# Mutating a minibinder against a Ferroglobus protein

The target is a cysteine-rich small domain protein from Ferroglobus.

Target sequence: MREEALKDLVSAIFGMKKGECEYYPCHFEGQDCSLCFCPFYPCLYNAFGRLKNFKVWSCVECTWIHEKENVEKVVEYFSFVPVQKIAEMSWIELNKAFQKIVFGEEVWEEVNGVYSLLKMNEGLGSELIDVRIENYNVAEVRKINRVEEAKHVLTLYDPGLD

Starting binder sequence: NKDKEVLKEIFELIQEYFKSGKIKLSEDDVDYIALGFLNPKYFKELFERLKKSDNKDPEFLKEFEELLKKLQ

Every structure and outcome here is computed, and none comes from a binding measurement.

## Round 1

The mutation p.Phe18Tyr adds a hydroxyl in the binder's first helix. The starting design has no reliable pose, so its contacts are unknown. The model says the interface is about as strong as before. Tyr18 rests against target Phe14, but the starting design remains the running best.

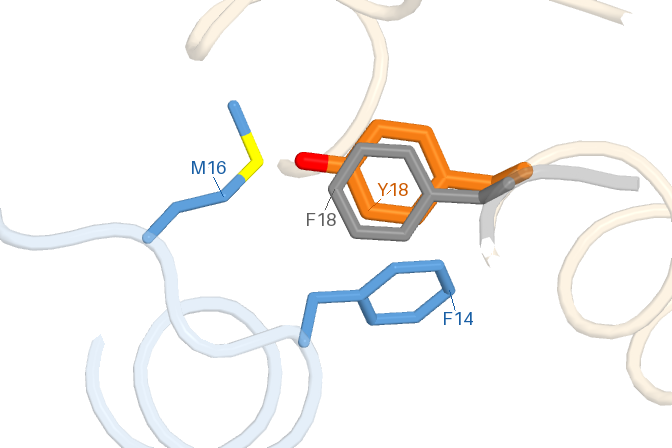
Close-up of p.Phe18Tyr with target Phe14 and Met16, showing the old side chain in gray, the new one in orange and the target in blue. Only one of the repeated predictions is pictured each time, with dashes for its possible hydrogen bonds; the text counts only contacts that most of the models share.

## Round 2

Here p.Leu7Phe, in the first helix, joins p.Leu35Phe and p.Leu38Ser in the second, replacing leucines whose contacts are unknown. They leave the predicted hold on the target looser and are dropped. No clear pose emerges to explain why.

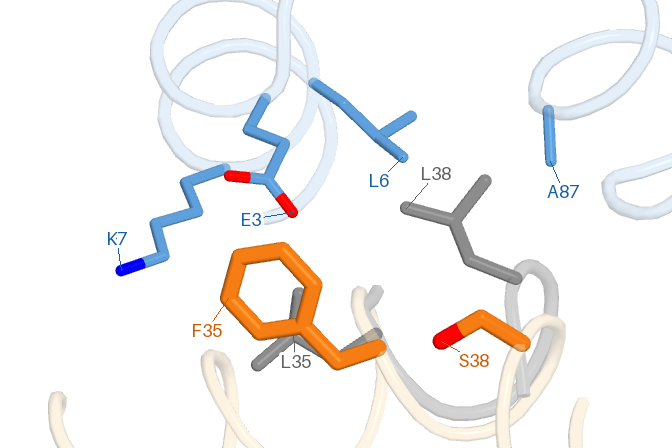
Mutations p.Leu35Phe and p.Leu38Ser with target Glu3, Leu6, Lys7 and Ala87.

## Round 3

The pair p.Phe11Tyr and p.Phe37Tyr adds hydroxyls to rings in the first and second helices, again without known partners. The thing to know is that it weakens the predicted interaction. The pose stays uncertain, leaving the cause open, and both phenylalanines remain.

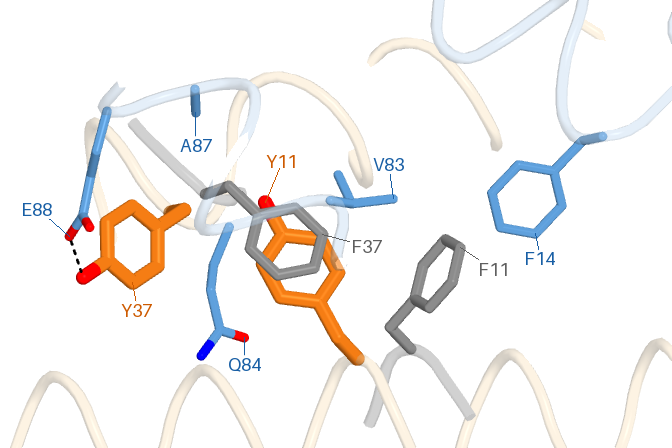
Mutations p.Phe11Tyr and p.Phe37Tyr with target Phe14, Val83 and Gln84.

## Round 4

Next, p.Leu7Lys puts a charge in the first helix and p.Glu45Ile removes one from the third; neither old residue has established contacts. I'd call the pair a winner for predicted binding, and it becomes the running best. A pose now emerges, with binder Lys7 hydrogen bonding to target Gln84 and Ile45 making no consistent contact. The new bond may help orient the binder, though neither mutation is tested alone.

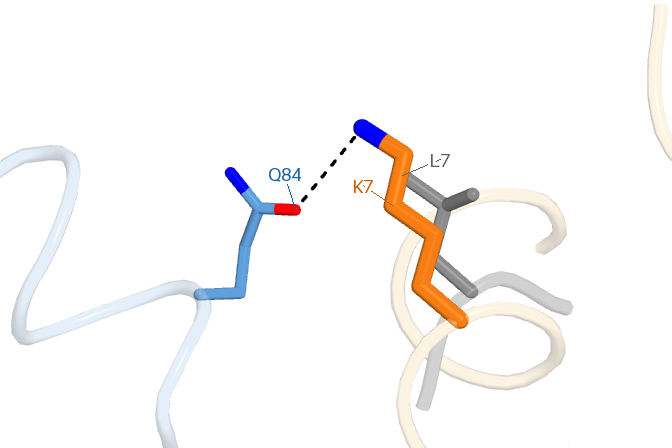
Mutation p.Leu7Lys with target Gln84.

## Round 5

In the second helix, p.Val30Thr alters a residue touching target Val10, Ser11 and Met16, while p.Ala34Ile enlarges one lying against target Leu6, Lys7 and Val10. The model says they greatly weaken the interface. The pose becomes unreliable, and both are discarded. A hydroxyl in a largely nonpolar patch, crowding at position 34, or both could be responsible.

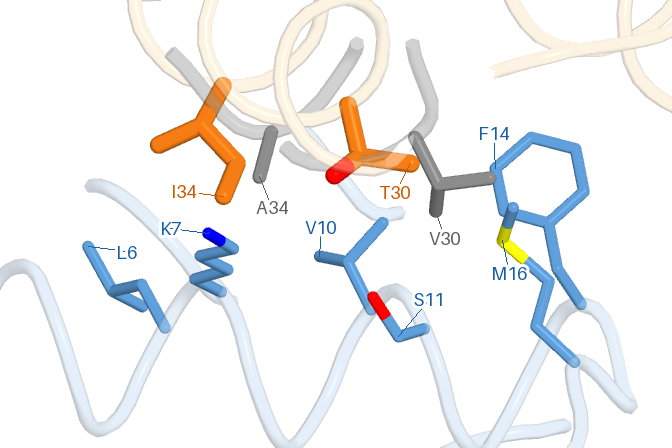
Mutations p.Val30Thr and p.Ala34Ile with target Leu6, Lys7, Val10, Ser11 and Met16.

## Round 6

The mutation p.Lys8Glu reverses the charge of a first-helix residue with no stable target contact. It leaves the predicted hold tighter and joins the running best. Glu8 lies against target Pro82 and Gln84 and hydrogen bonds to the backbone of Val83 and Gln84. That is where a target helix begins, so the carboxylate probably caps exposed backbone NH groups, which lysine cannot do. The gain comes despite the loss of a backbone hydrogen bond between binder Phe37 and target Gln84.

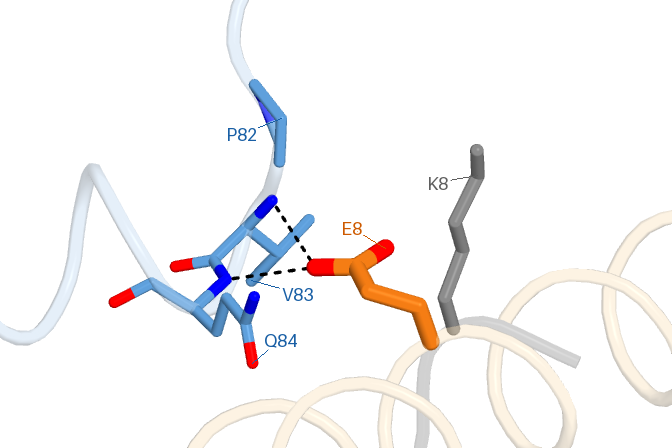
Mutation p.Lys8Glu with target Pro82, Val83 and Gln84.

## Round 7

With p.Lys44Arg, a third-helix residue that makes no lasting target contact keeps its positive charge. The thing to know is that the predicted interaction hardly changes. Arginine finds no steady partner either, which probably explains the tie, and Lys44 stays.

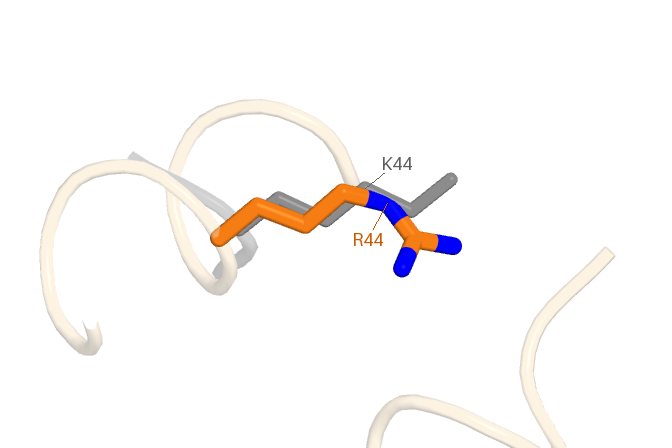
Mutation p.Lys44Arg, with no target residue close enough to draw.

## Round 8

Here p.Glu8Lys removes the glutamate bonded to the backbone of target Val83 and Gln84, and p.Leu35Phe replaces a leucine against target Glu3 and Lys7. I'd call the pair a heavy loser for predicted binding. The model can no longer place the binder, and both are rejected. The round 4 design holds a pose with Lys8 and differs only at position 35, suggesting that the rigid ring does harm beyond the lost glutamate.

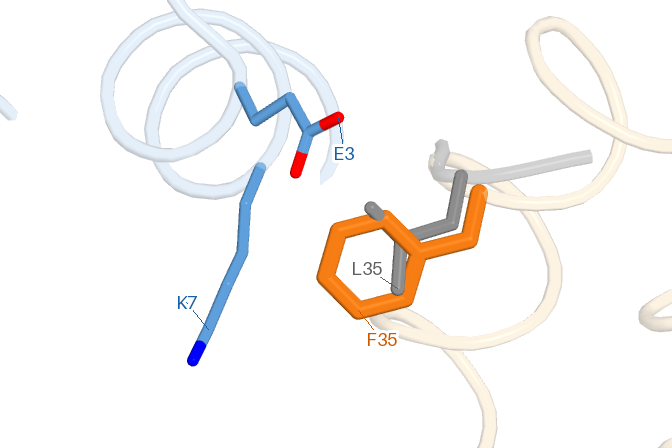
Mutation p.Leu35Phe with target Glu3 and Lys7.

## Round 9

The mutation p.Leu25Glu charges a loop residue resting on target Phe14, and p.Glu27Asp shortens a second-helix residue that grazes target Met16 through Gly19. The model says they sharply weaken the interface. No dependable pose remains, and neither is kept. A carboxylate is probably a poor neighbor for the target's ring, though Asp27 may share the blame.

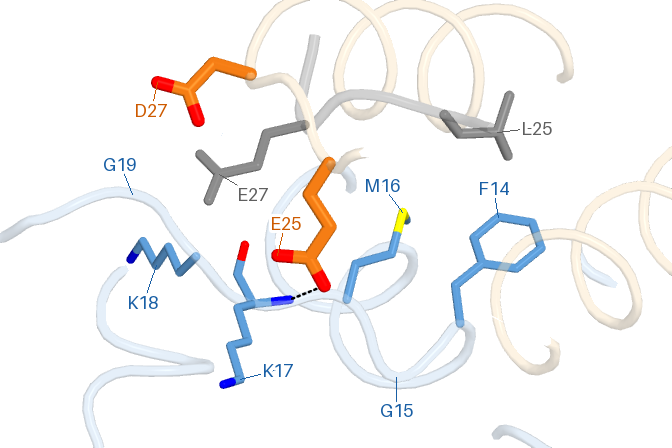
Mutations p.Leu25Glu and p.Glu27Asp with target Phe14 through Gly19.

## Round 10

On its own, p.Ala34Met lengthens the small side chain facing target Leu6, Lys7 and Val10. It leaves the predicted hold far looser, without a trustworthy pose, so Ala34 stays. Since even flexible methionine fares poorly, the helices likely sit too close here for a large side chain, which also fits round 5.

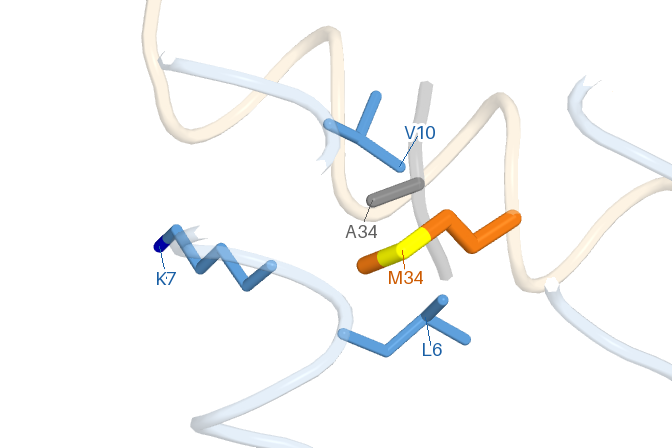
Mutation p.Ala34Met with target Leu6, Lys7 and Val10.

## Round 11

In the second helix, p.Asp31Pro replaces a residue against target Lys7, and p.Leu38Tyr replaces one against target Glu3 and Leu6. The thing to know is that the predicted interaction becomes much weaker. The pose is lost and both are dropped. Proline could distort the helix and removes an acid beside a lysine, while tyrosine may be too bulky; their effects cannot be separated.

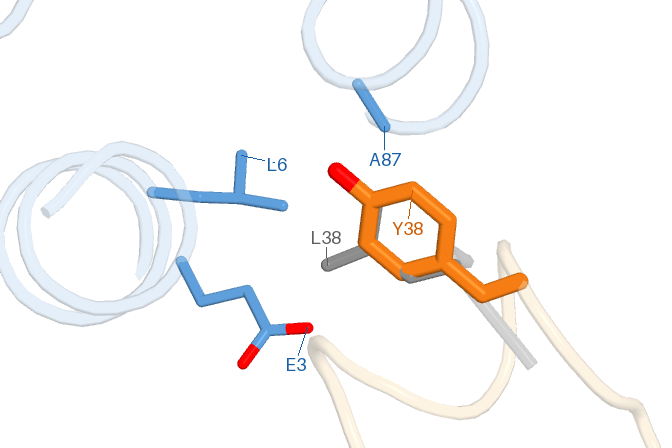
Mutation p.Leu38Tyr with target Glu3, Leu6 and Ala87.

## Round 12

Now p.Glu8Arg changes the partner of target Pro82, Val83 and Gln84, while p.Leu25Trp enlarges the loop residue on target Phe14. I'd call this a major loser for predicted binding. The binder has no settled placement, and the running best stands. Arginine cannot accept backbone hydrogen bonds as glutamate does, and tryptophan may overfill leucine's space.

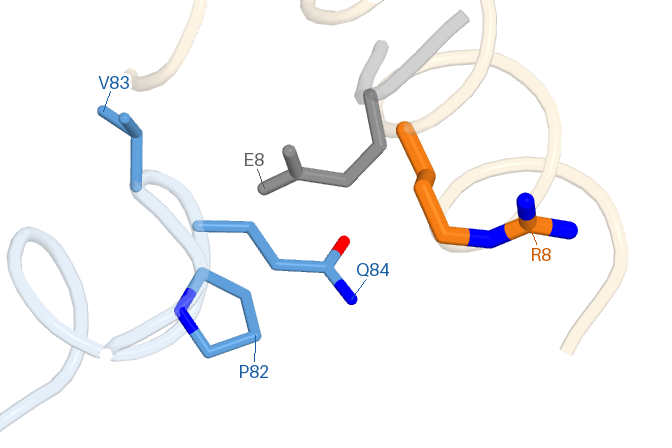
Mutation p.Glu8Arg, overlaid on the earlier design's pose, with target Pro82, Val83 and Gln84.

## Round 13

The mutation p.Gln15Leu makes a first-helix neighbor of target Phe14 nonpolar, and p.Glu27Gln neutralizes the residue brushing target Met16 through Gly19. The model says they strengthen the interface, giving a new running best. Leu15 keeps the Phe14 contact, Gln27 hydrogen bonds to target Ser11, and binder Glu8 gains packing against target Val83. Better nonpolar cover for the ring and the new bond could each contribute.

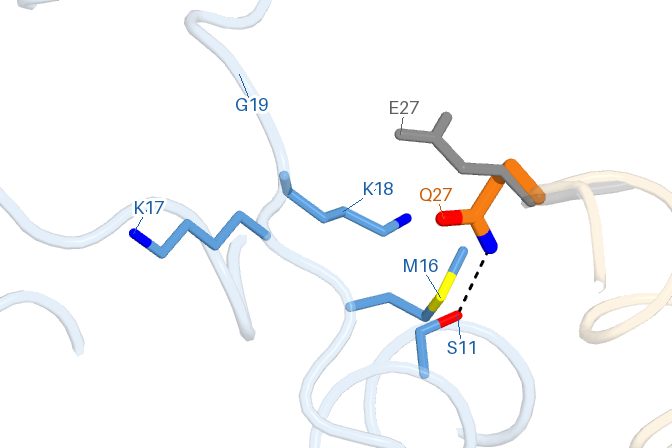
Mutation p.Glu27Gln with target Ser11 and Met16 through Gly19.

## Round 14

Three mutations arrive together: p.Phe18Thr at a contact with target Phe14 and Met16, p.Leu35Lys at one with Glu3 and Lys7, and p.Phe37Ile at one with Val83 and Gln84, where the backbone hydrogen bond has returned. They leave the predicted hold about as it was and are not adopted.

Thr18 retains only Phe14, Lys35 just skims Glu3, and Ile37 retains only Val83. Binder Ala34 also loses target Leu6. New contacts may compensate: binder Lys4, Leu15 and Ile33 now pack against target Glu88, Ile13 and Val10, respectively.

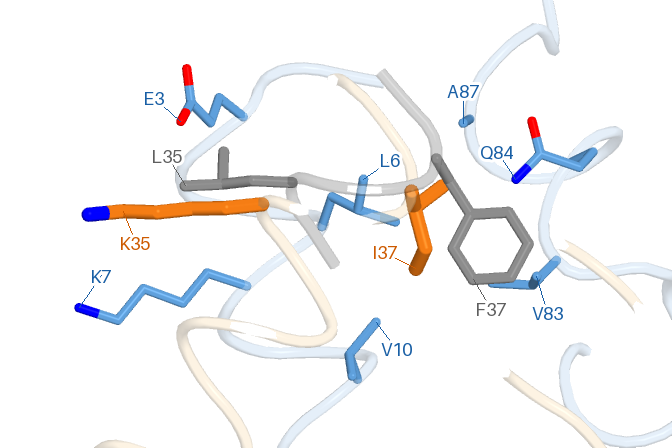
Mutations p.Leu35Lys and p.Phe37Ile with target Glu3, Lys7, Val83 and Gln84.

## Round 15

In the first helix, p.Lys2Pro changes a residue without steady contacts, p.Lys4Ser shortens one that touches target Gln84 and forms a salt bridge with Glu88, and p.Ile14Leu reshapes one against target Phe14. The thing to know is that they strengthen the predicted interaction, so all enter the running best.

Pro2 remains uninvolved, Ser4 keeps Gln84 but gives up the salt bridge, and Leu14 still meets Phe14. These contacts do not explain the gain. Proline and serine may suit the start of a helix, and leucine generally favors helices more than isoleucine does.

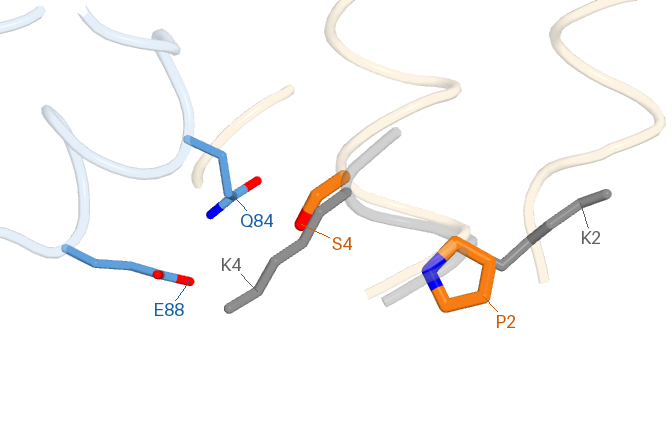
Mutations p.Lys2Pro and p.Lys4Ser with target Gln84 and Glu88.

## Round 16

The pair p.Asp31Trp and p.Ala34Val adds bulk to the second helix, where Asp31 touches target Lys7 and Ala34 touches target Leu6, Lys7 and Val10. I'd call it a severe loser for predicted binding. No convincing pose survives, and neither is retained. Crowding at position 34 would match rounds 5 and 10, although Trp31 could also be responsible.

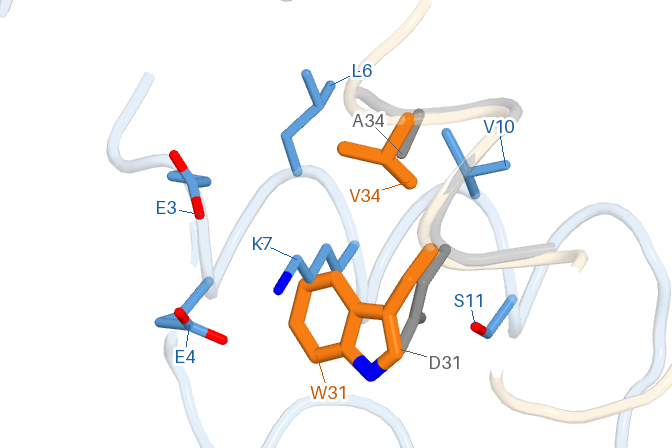
Mutations p.Asp31Trp and p.Ala34Val, overlaid on the earlier design's pose, with target Leu6, Lys7 and Val10.

## Round 17

The mutation p.Phe37Met replaces the ring that lies against target Val83 and Gln84 and whose backbone bonds to Gln84. The model says it weakens the interface, so Phe37 stays. Met37 touches both residues, and binder Phe11 gains target Val10, but the hydrogen bonds from binder positions 37 and 7 to Gln84 disappear. The ring may help position these bonds; any similar cost of Ile37 in round 14 could be masked by the accompanying mutations.

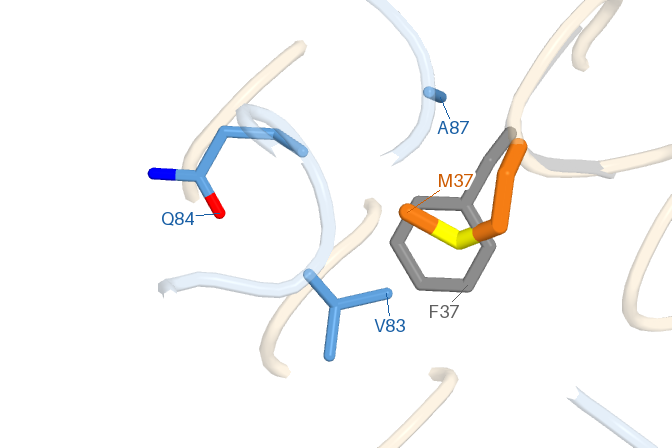
Mutation p.Phe37Met with target Val83, Gln84 and Ala87.

## The resulting design

The best design overall comes from round 15 and carries p.Lys2Pro, p.Lys4Ser, p.Leu7Lys, p.Lys8Glu, p.Ile14Leu, p.Gln15Leu, p.Glu27Gln and p.Glu45Ile. It is predicted to bind far better than the starting design, with a confidently modelled interface.

Final binder sequence: NPDSEVKEEIFELLLEYFKSGKIKLSQDDVDYIALGFLNPKYFKILFERLKKSDNKDPEFLKEFEELLKKLQ

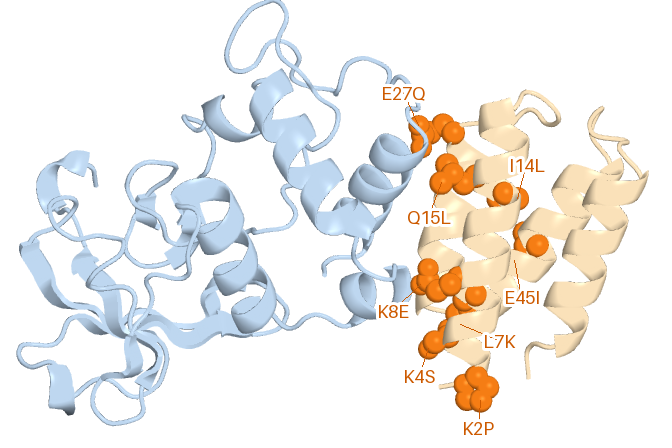
The final complex, with the target in pale blue, the binder in pale orange and side chains that differ from the start as orange spheres.

## What this target wants

The predictions favor nonpolar side chains around target Phe14, supplied by binder Phe11, Leu14, Leu15, Phe18, Leu25, Val30 and Ile33. Along the target helix spanning Glu3 to Ser11, they favor a small residue at binder position 34, flanked by Asp31, Leu35 and Leu38, with Gln27 bonding to target Ser11.

At target Pro82 to Gln84, they favor an acidic side chain at binder position 8 for the backbone, a donor such as Lys7 for Gln84, and Phe37 for packing. The salt bridge to target Glu88 appears dispensable, and the binder's third helix makes no steady contact.

The clearest things to avoid are bulk at binder position 34, a positive charge at 8, phenylalanine at 35 and methionine at 37. Replacements at 25, 30, 31 and 38 also fare poorly in the predictions, but are tested only alongside other mutations, so their individual costs remain uncertain.